# Tuning a nanobody against the ribonuclease P protein

The target is the protein component of bacterial ribonuclease P: MNAVSSQTFPKYLRLQNTLDFKRIFAHGYRENLEFIKIISLENSFEFPRLGIVAGKKNLPKAVLRTKFKRVLREIFRKNKHNLSSKDYIAISTKKIKDIGSSYSGKDFERFIEGIH

The starting binder is a nanobody: QVQLQESGGGLVQPGGSLRLSCAASGLTISIYEMSWYRQAPGKERELVATTSAGGVNTQYADSVKGRFTISRDNAKNTVSLQMNSLKPEDTAVYYCNLFRLAGMDADEYWGQGTQVTVSS

A model of the two together, with the target as the first chain:
């Protein structure tokens, strides 16, 4: 692994396939946190994967959506050793005015730490 | 205005039954995933049961499988939770939840909750 990949969210950890999203929505386990809804499902890999659904209603500016995704990906990446081999979809469910003062990702971090 | 009104909670003996109901107004439930969640004192809120918008897929928490049944009635705009063989561990506030994605946006509603107490 090179230095660039150690500082980025690796592609193999990303959920982007439409069929994977449909499978997880159809069969996944639901968890509601303060700012996000998590839907998770066992996968057949030896690593977890993350998909993020971030709409304009709760994150009206493109820069907010980008920062929201970056926060969740960083938390996921830093904690992947504690994660089960599951696919996770994180969905924004509450309006966020800024990243930092109104949302720092602590609900997602607590969720990750609490799984195992 | 969208409103979710839970009913059917109460005090029941272990081994007893209750039927919770959630009536929706201001929207049509047929396009929503409908769920029951519960929260016991000092614990985090947990999923109890979910039924998909089409009603084809249902899921239950392991702790309630075989005892609880979620059902929806789109004509009456209601979702119900039949709770049988109740245990003290089922004591909690039960919340109705409606959820769907409208594009990339969550369209989600919560009821106010109904108390279920299982005590001898």
């Amino acid at each position: 692994m090179n230095a660039v990949s150690s500082q980025t969210f690796p592609k193999y950890l990303r959920l982007q396939n439409t069929l994977d999203f449909k499978r997880i929505f159809a069969h996944g386990y639901r968890e509601n946190l303060e700012f996000i809804k998590i839907i998770s499902l066992e996968n057949s890999f030896e690593f977890p994967r993350l998909g993020i659904v971030a709409g304009k209603k709760n994150l009206p500016k493109a820069v907010l959506r980008t920062k929201f995704k970056r926060v969740l990906r960083e938390i996921f990446r830093k904690n992947k050793h504690n994660l089960s081999s599951k696919d996770y979809i994180a969905i924004s469910t509450k309006k966020i005015k800024d990243i930092g003062s109104s949302y720092s990702g602590k609900d997602f971090e607590r969720f990750i730490e609490g799984i195992h | 205005q969208v409103q979710l009104q839970e009913s059917g909670g109460g005090l029941v003996q272990p081994g007893g039954s209750l039927r919770l109901s959630c009536a929706a107004s201001g929207l049509t439930i047929s396009i929503y995933e409908m769920s029951w969640y519960r929260q016991a004192p000092g614990k985090e809120r947990e999923l109890v049961a979910t039924t998909s918008a089409g009603g084809v897929n249902t899921q239950y928490a392991d702790s309630v499988k075989g005892r609880f049944t979620i059902s929806r009635d789109n004509a009456k705009n209601t979702v119900s939770l039949q709770m049988n063989s109740l245990k003290p561990e089922d004591t909690a506030v039960y919340y109705c939840n409606l959820f769907r994605l409208a594009g990339m946006d969550a369209d989600e509603y919560w009821g106010q909750g109904t108390q279920v107490t299982v005590s001898s």

Residues are numbered sequentially along each chain, without an antibody numbering scheme. All structures and shifts in binding here are computed, not measured.

The site spans a target helix (F25, H27), strands (Y29, R30, N32, K37, V53) and a lysine-rich loop (G55 to K57). From the binder's CDR1, E33 forms a salt bridge with target R30, while Q59 in CDR2 hydrogen-bonds to the backbone of target H27 and G28. CDR3 lies across target F25, K37, V53 and the loop, and framework residues meet target Y29 and N32.

Each variant is built on, and compared with, the best design so far, called the working design. Changes always refer to binder residues.

## D105Y

With D105Y, affinity for the target will probably fall sharply. In CDR3, D105 rests against target G55 and K57 and hydrogen-bonds to the backbone of K56 and K57. Tyrosine only grazes target V53, and the binder's neighboring M104 loses its contacts too. A short, acidic side chain seems to suit this basic loop better than a bulky ring.

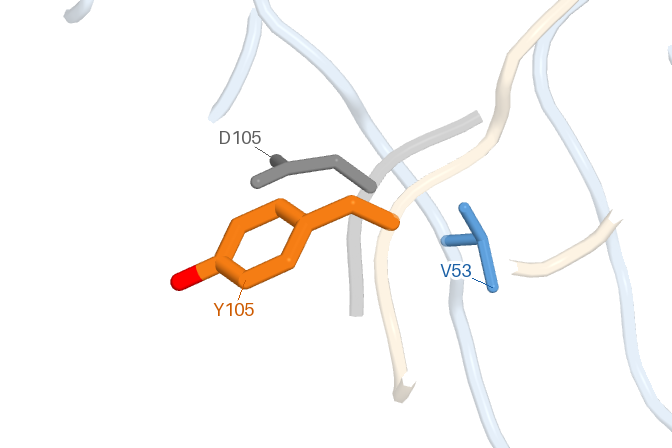
D105Y near target V53, with the old binder laid onto the new pose; in close-ups the old side chain is gray, the new one orange and target residues blue. Each close-up shows one of several predicted models, with close polar atoms joined by dashes; a bond that most other predictions lack is treated as absent in the text.

## M104F

Our model suggests that M104F leaves recognition of the target about the same. Either residue at this CDR3 position packs against target V53 and shares a backbone hydrogen bond with G55, so one hydrophobic side chain apparently stands in for the other. The working design keeps M104.

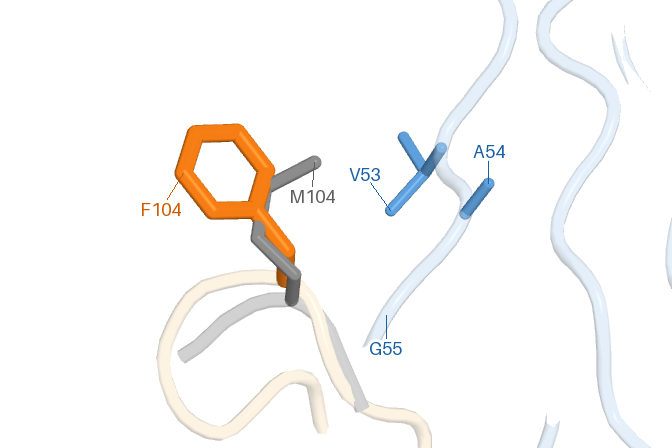
M104F with target V53, A54 and G55.

## Q59A

The predicted verdict on Q59A is a neutral change. Alanine gives up the hydrogen bonds to the backbone of target H27 and G28 and makes no lasting contact. Those bonds may add little in this pose, perhaps because water can replace them. Q59 stays.

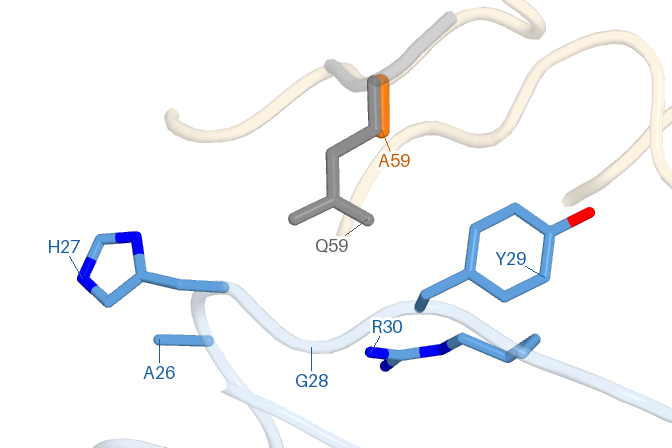
Q59A beside target A26 through R30.

## E33H

Against the working design, E33H likely loses on predicted binding. Histidine trades the salt bridge with target R30 for packing and a backbone hydrogen bond at F25. The pose shifts, and the binder's D107 and E108 find salt bridges with target K57 and R30. These evidently do not make up for the original charge pair.

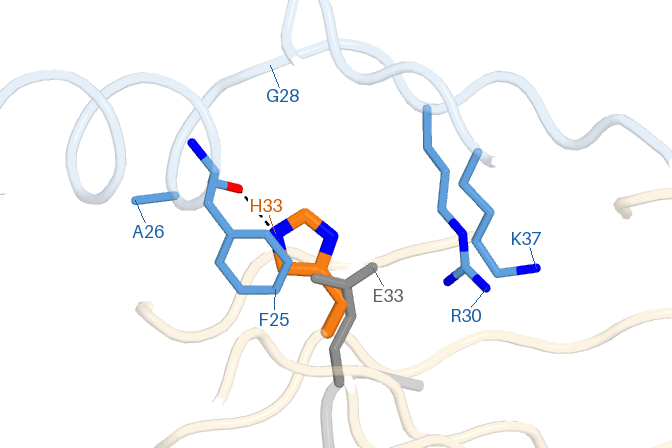
E33H with target F25, A26, R30 and K37.

## L101F

Introducing L101F is expected to lower binding greatly. L101, in CDR3, packs against target F25 and V53. The variant yields no reliable pose, so its contacts cannot be read, though the rigid ring may be too large here.

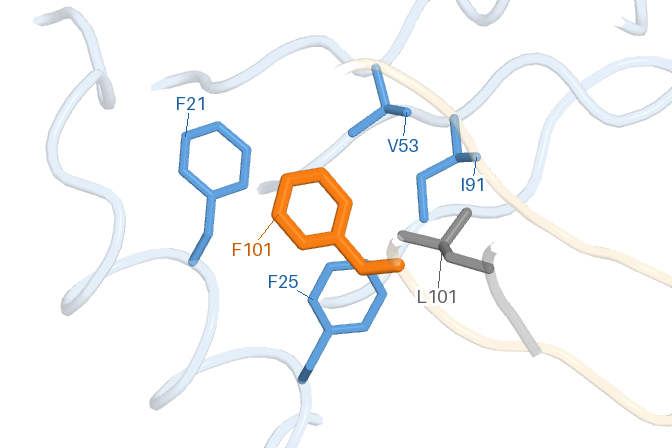
L101F among target F21, F25, V53 and I91.

## E33Y and Q59N

As far as predicted binding goes, E33Y with Q59N is highly detrimental. Tyrosine packs against target F25, A26 and R30 and hydrogen-bonds to the F25 backbone, but cannot form the salt bridge. The shorter N59 retains the bond to target H27 and misses G28. Since Q59A was tolerated, the lost charge is the likelier cause, although this pair cannot prove it.

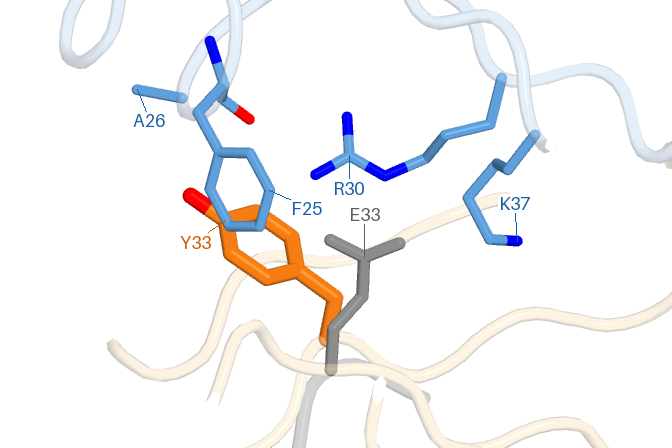
E33Y with target F25, A26, R30 and K37.

## N97S and L101V

With N97S and L101V together, affinity will probably decrease. In CDR3, N97 only brushes target K37, and serine makes no steady contact. Valine keeps the packing on target F25 and V53 and adds I91, while the binder's D107 gains a salt bridge with target K57. The contacts do not explain the loss.

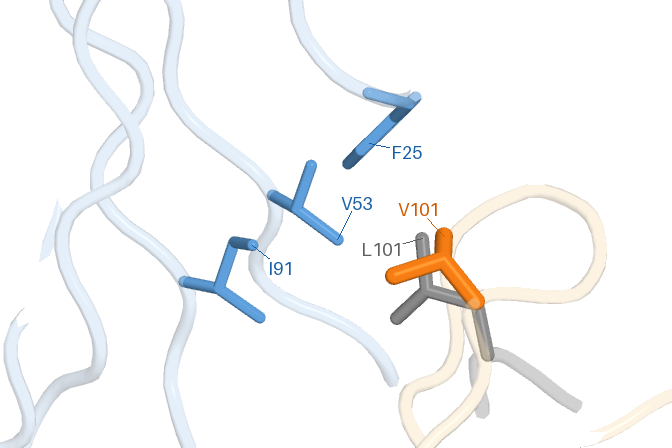
L101V with target F25, V53 and I91.

## E33Q and F99I

Our model suggests that E33Q with F99I severely hinders recognition of the target. Glutamine removes the charge that paired with target R30, and isoleucine removes the CDR3 ring that lay against K37. No dependable pose emerges, and either change could be responsible.

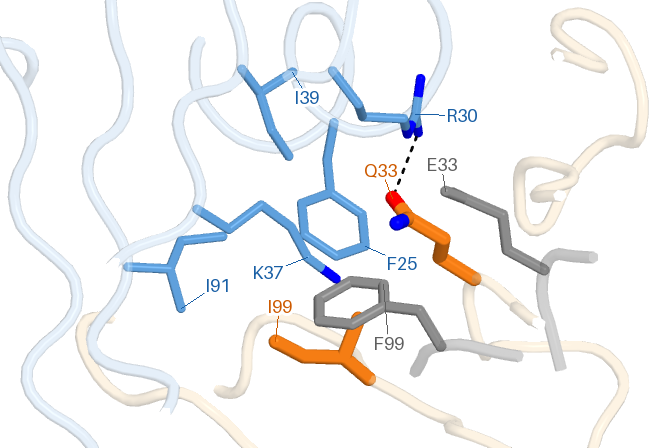
E33Q and F99I with target F25, R30, K37 and I91.

## F99E

The forecast for F99E is a major setback. Glutamate might seem a natural partner for target K37, yet the variant has no convincing pose. The ring's packing against the lysine probably supplies something a charge cannot.

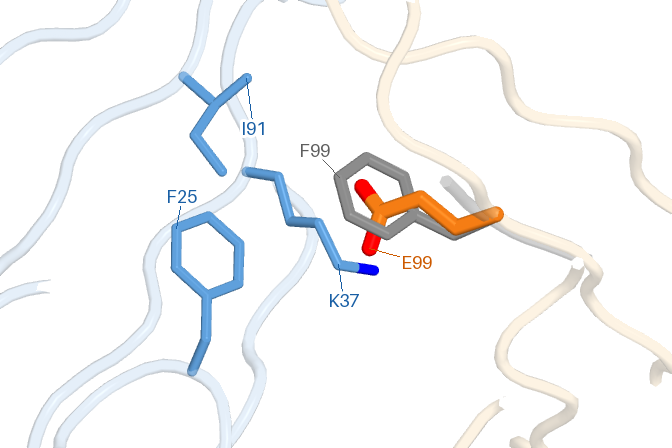
F99E near target F25, K37 and I91, with the variant laid onto the earlier design's pose.

## A53P

Against the working design, A53P likely wins on predicted binding. The CDR2 alanine has no stable contact, whereas proline packs against target F25 and A26. The pose shifts: the binder's S52 and N57 hydrogen-bond to the backbone of target A26 and H27, respectively, and Q59 leans on R30. Binder Y37 loses its bond to target N32, and M104 leaves target V53.

Proline restricts the backbone and offers a nonpolar ring, which may help seat CDR2 on the helix. A53P joins the working design.

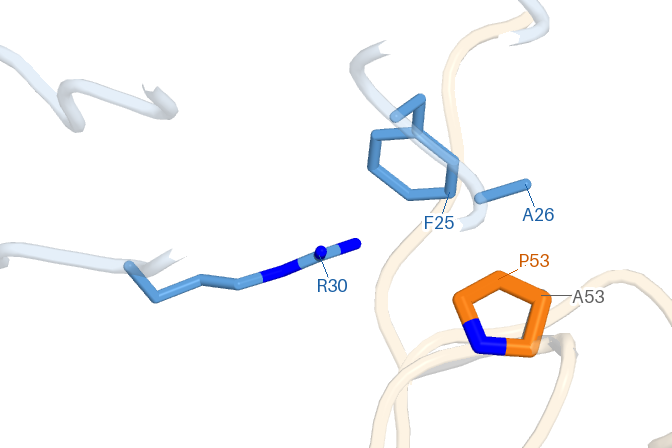
A53P with target F25, A26 and R30, the old binder laid onto the new pose.

## A106V

Introducing A106V is expected to raise binding. This CDR3 alanine lightly touches target K57 and I91, and valine extends that faint contact to N58 and S92. Binder E33 gains packing on target F25, while M104 loses its backbone bond to G55. Valine may fill space better, but such light contacts give no firm explanation. A106V is carried forward.

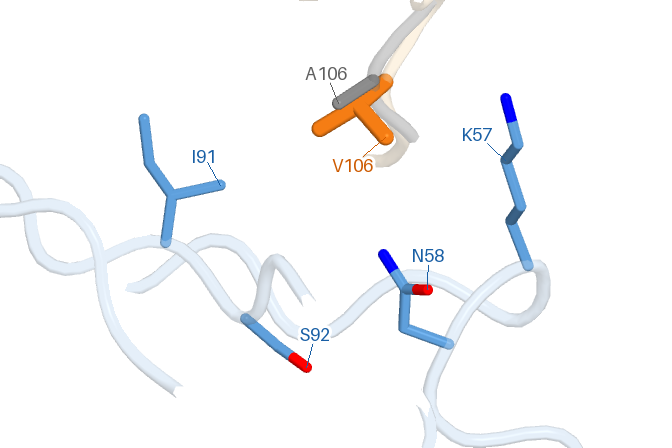
A106V with target K57, N58, I91 and S92.

## F99L and D105E

For modelled binding, F99L with D105E is detrimental. By now F99 packs against target F25, K37, I91 and T93, of which leucine reaches only F25. The longer E105 keeps its charge and the bond to the target K56 backbone, but loses K57. Both changes look conservative, yet each sheds contacts, and their effects cannot be separated.

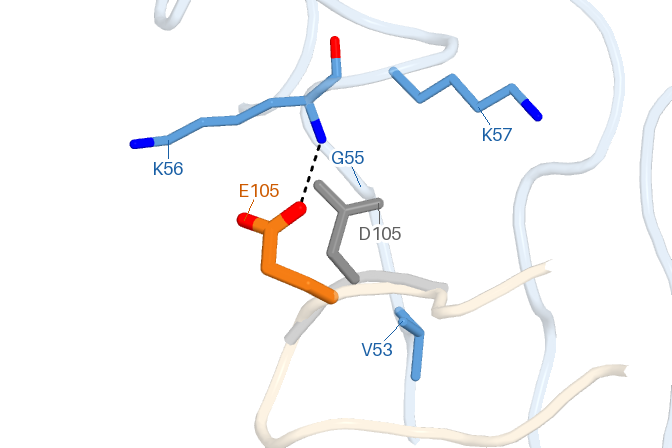
D105E with target V53, G55, K56 and K57.

## S52V and G54A

With S52V and G54A in CDR2, affinity will probably increase. V52 exchanges serine's hydrogen bond to the target A26 backbone for packing on A26 and R30. A54 preserves glycine's backbone bond to A26 and adds packing on A26 and H27. Small nonpolar groups appear to fit this end of the helix well, though neither change can be credited alone. Both enter the working design.

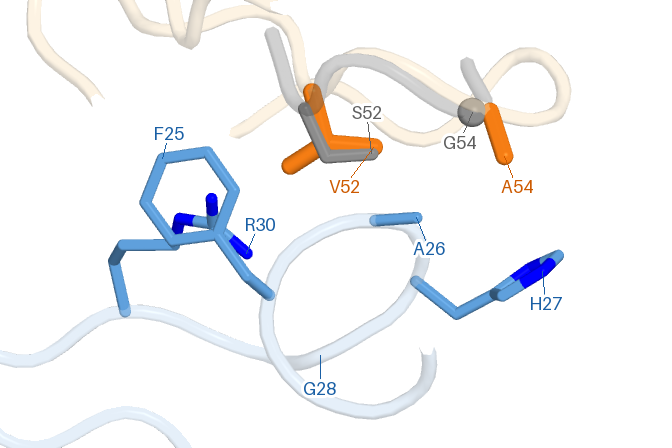
S52V and G54A with target F25, A26, H27, G28 and R30.

## A54I

Our model suggests that A54I strongly hinders recognition of the target. Isoleucine loses alanine's backbone bond and its packing on target A26 and H27. The binder's E33 and P53 also leave target F25, and V52 leaves R30. The larger, branched side chain probably pushes CDR2 off the helix.

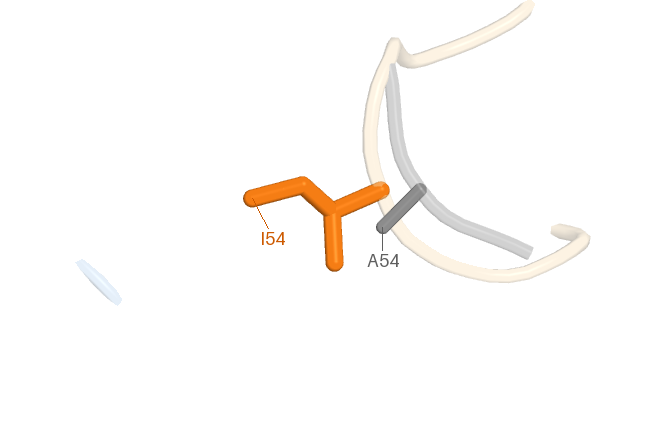
A54I, with the old binder laid onto the new pose and no target residue close enough to draw.

## L101F on the current working design

In this setting, the prediction for L101F is a setback. Phenylalanine retains leucine's packing on target F25, V53 and I91 and adds I89, but the binder's F99 loses target T93. The extra bulk may disturb its neighbors, so touching more residues need not mean a better fit.

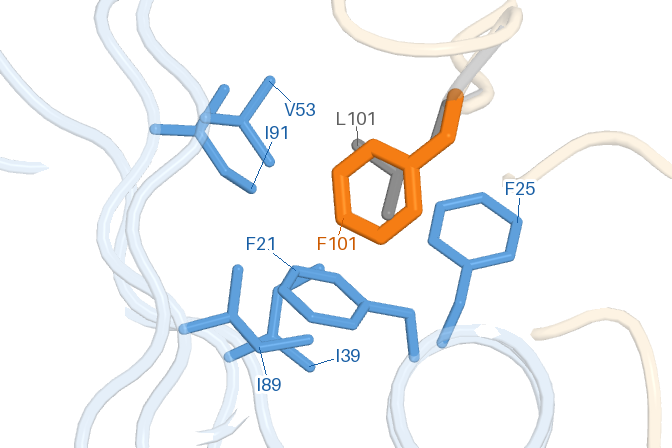
L101F among target F21, F25, V53, I89 and I91.

## E33S and L101E

Against the working design, E33S with L101E likely loses heavily on predicted binding. Serine removes a glutamate that now pairs with both target R30 and K37, while E101 brings a charge to the hydrophobic patch of F25, V53 and I91. No trustworthy pose results, and either change could account for that.

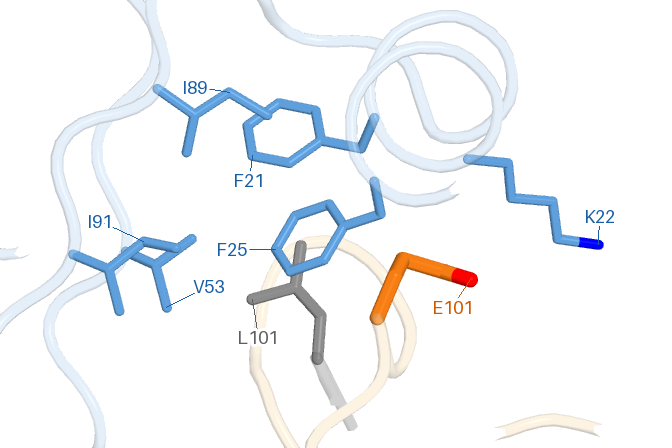
L101E among target F21, F25, V53, I89 and I91.

## L101Y and D107G

Introducing L101Y with D107G is expected to lower binding steeply. Tyrosine packs against target F25 and V53 but loses I91, and glycine drops the CDR3 salt bridge with K57. The binder's E33, V52 and P53 lose packing as well, although Y37 regains target N32. Excess bulk and lost charge may both contribute.

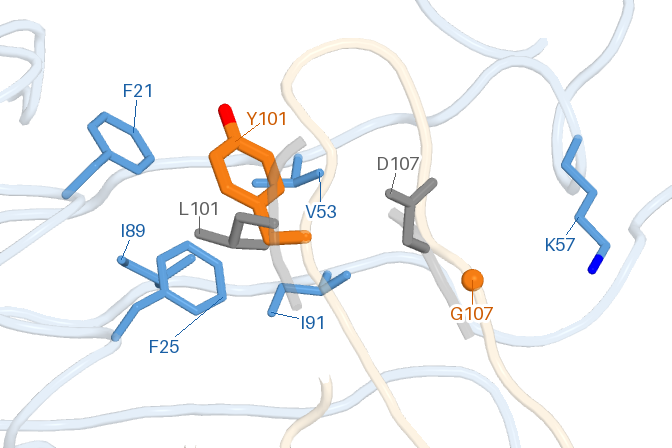
L101Y and D107G with target F25, V53, K57 and I91.

## The resulting design

The best design combines S52V, A53P, G54A and A106V. It is predicted to bind far better than the starting nanobody, with a confidently modelled interface.

Its sequence is: QVQLQESGGGLVQPGGSLRLSCAASGLTISIYEMSWYRQAPGKERELVATTVPAGVNTQYADSVKGRFTISRDNAKNTVSLQMNSLKPEDTAVYYCNLFRLAGMDVDEYWGQGTQVTVSS

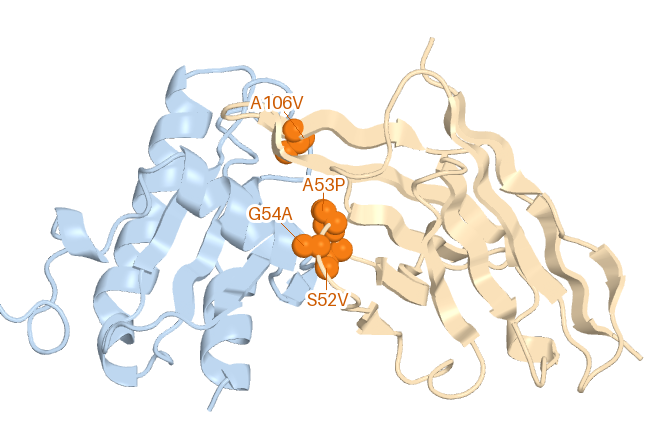
The final complex, with the target pale blue, the binder pale orange and side chains that differ from the start as orange spheres.

## What this target wants

The predictions favor compact nonpolar CDR2 residues, V52, P53 and A54, against the target helix at F25 to H27 and nearby R30. In CDR3 they favor an aromatic F99 spanning target F25, K37, I91 and T93, a medium-sized L101 on the F25, V53 and I91 patch, and valine over alanine at 106.

They also favor acids facing the basic parts of the site: E33 with target R30 and K37, D105 along the K56 and K57 backbone, and D107 with K57. The case for D107 rests on its contact and one paired change. Binder positions 59 and 104 each tolerate a substitution, at least in the starting design.

The changes to avoid, by these predictions, are removing the charge at binder position 33, adding bulk beyond alanine at 54, placing a ring at 101 or 105, and putting an acid on the packing positions 99 or 101.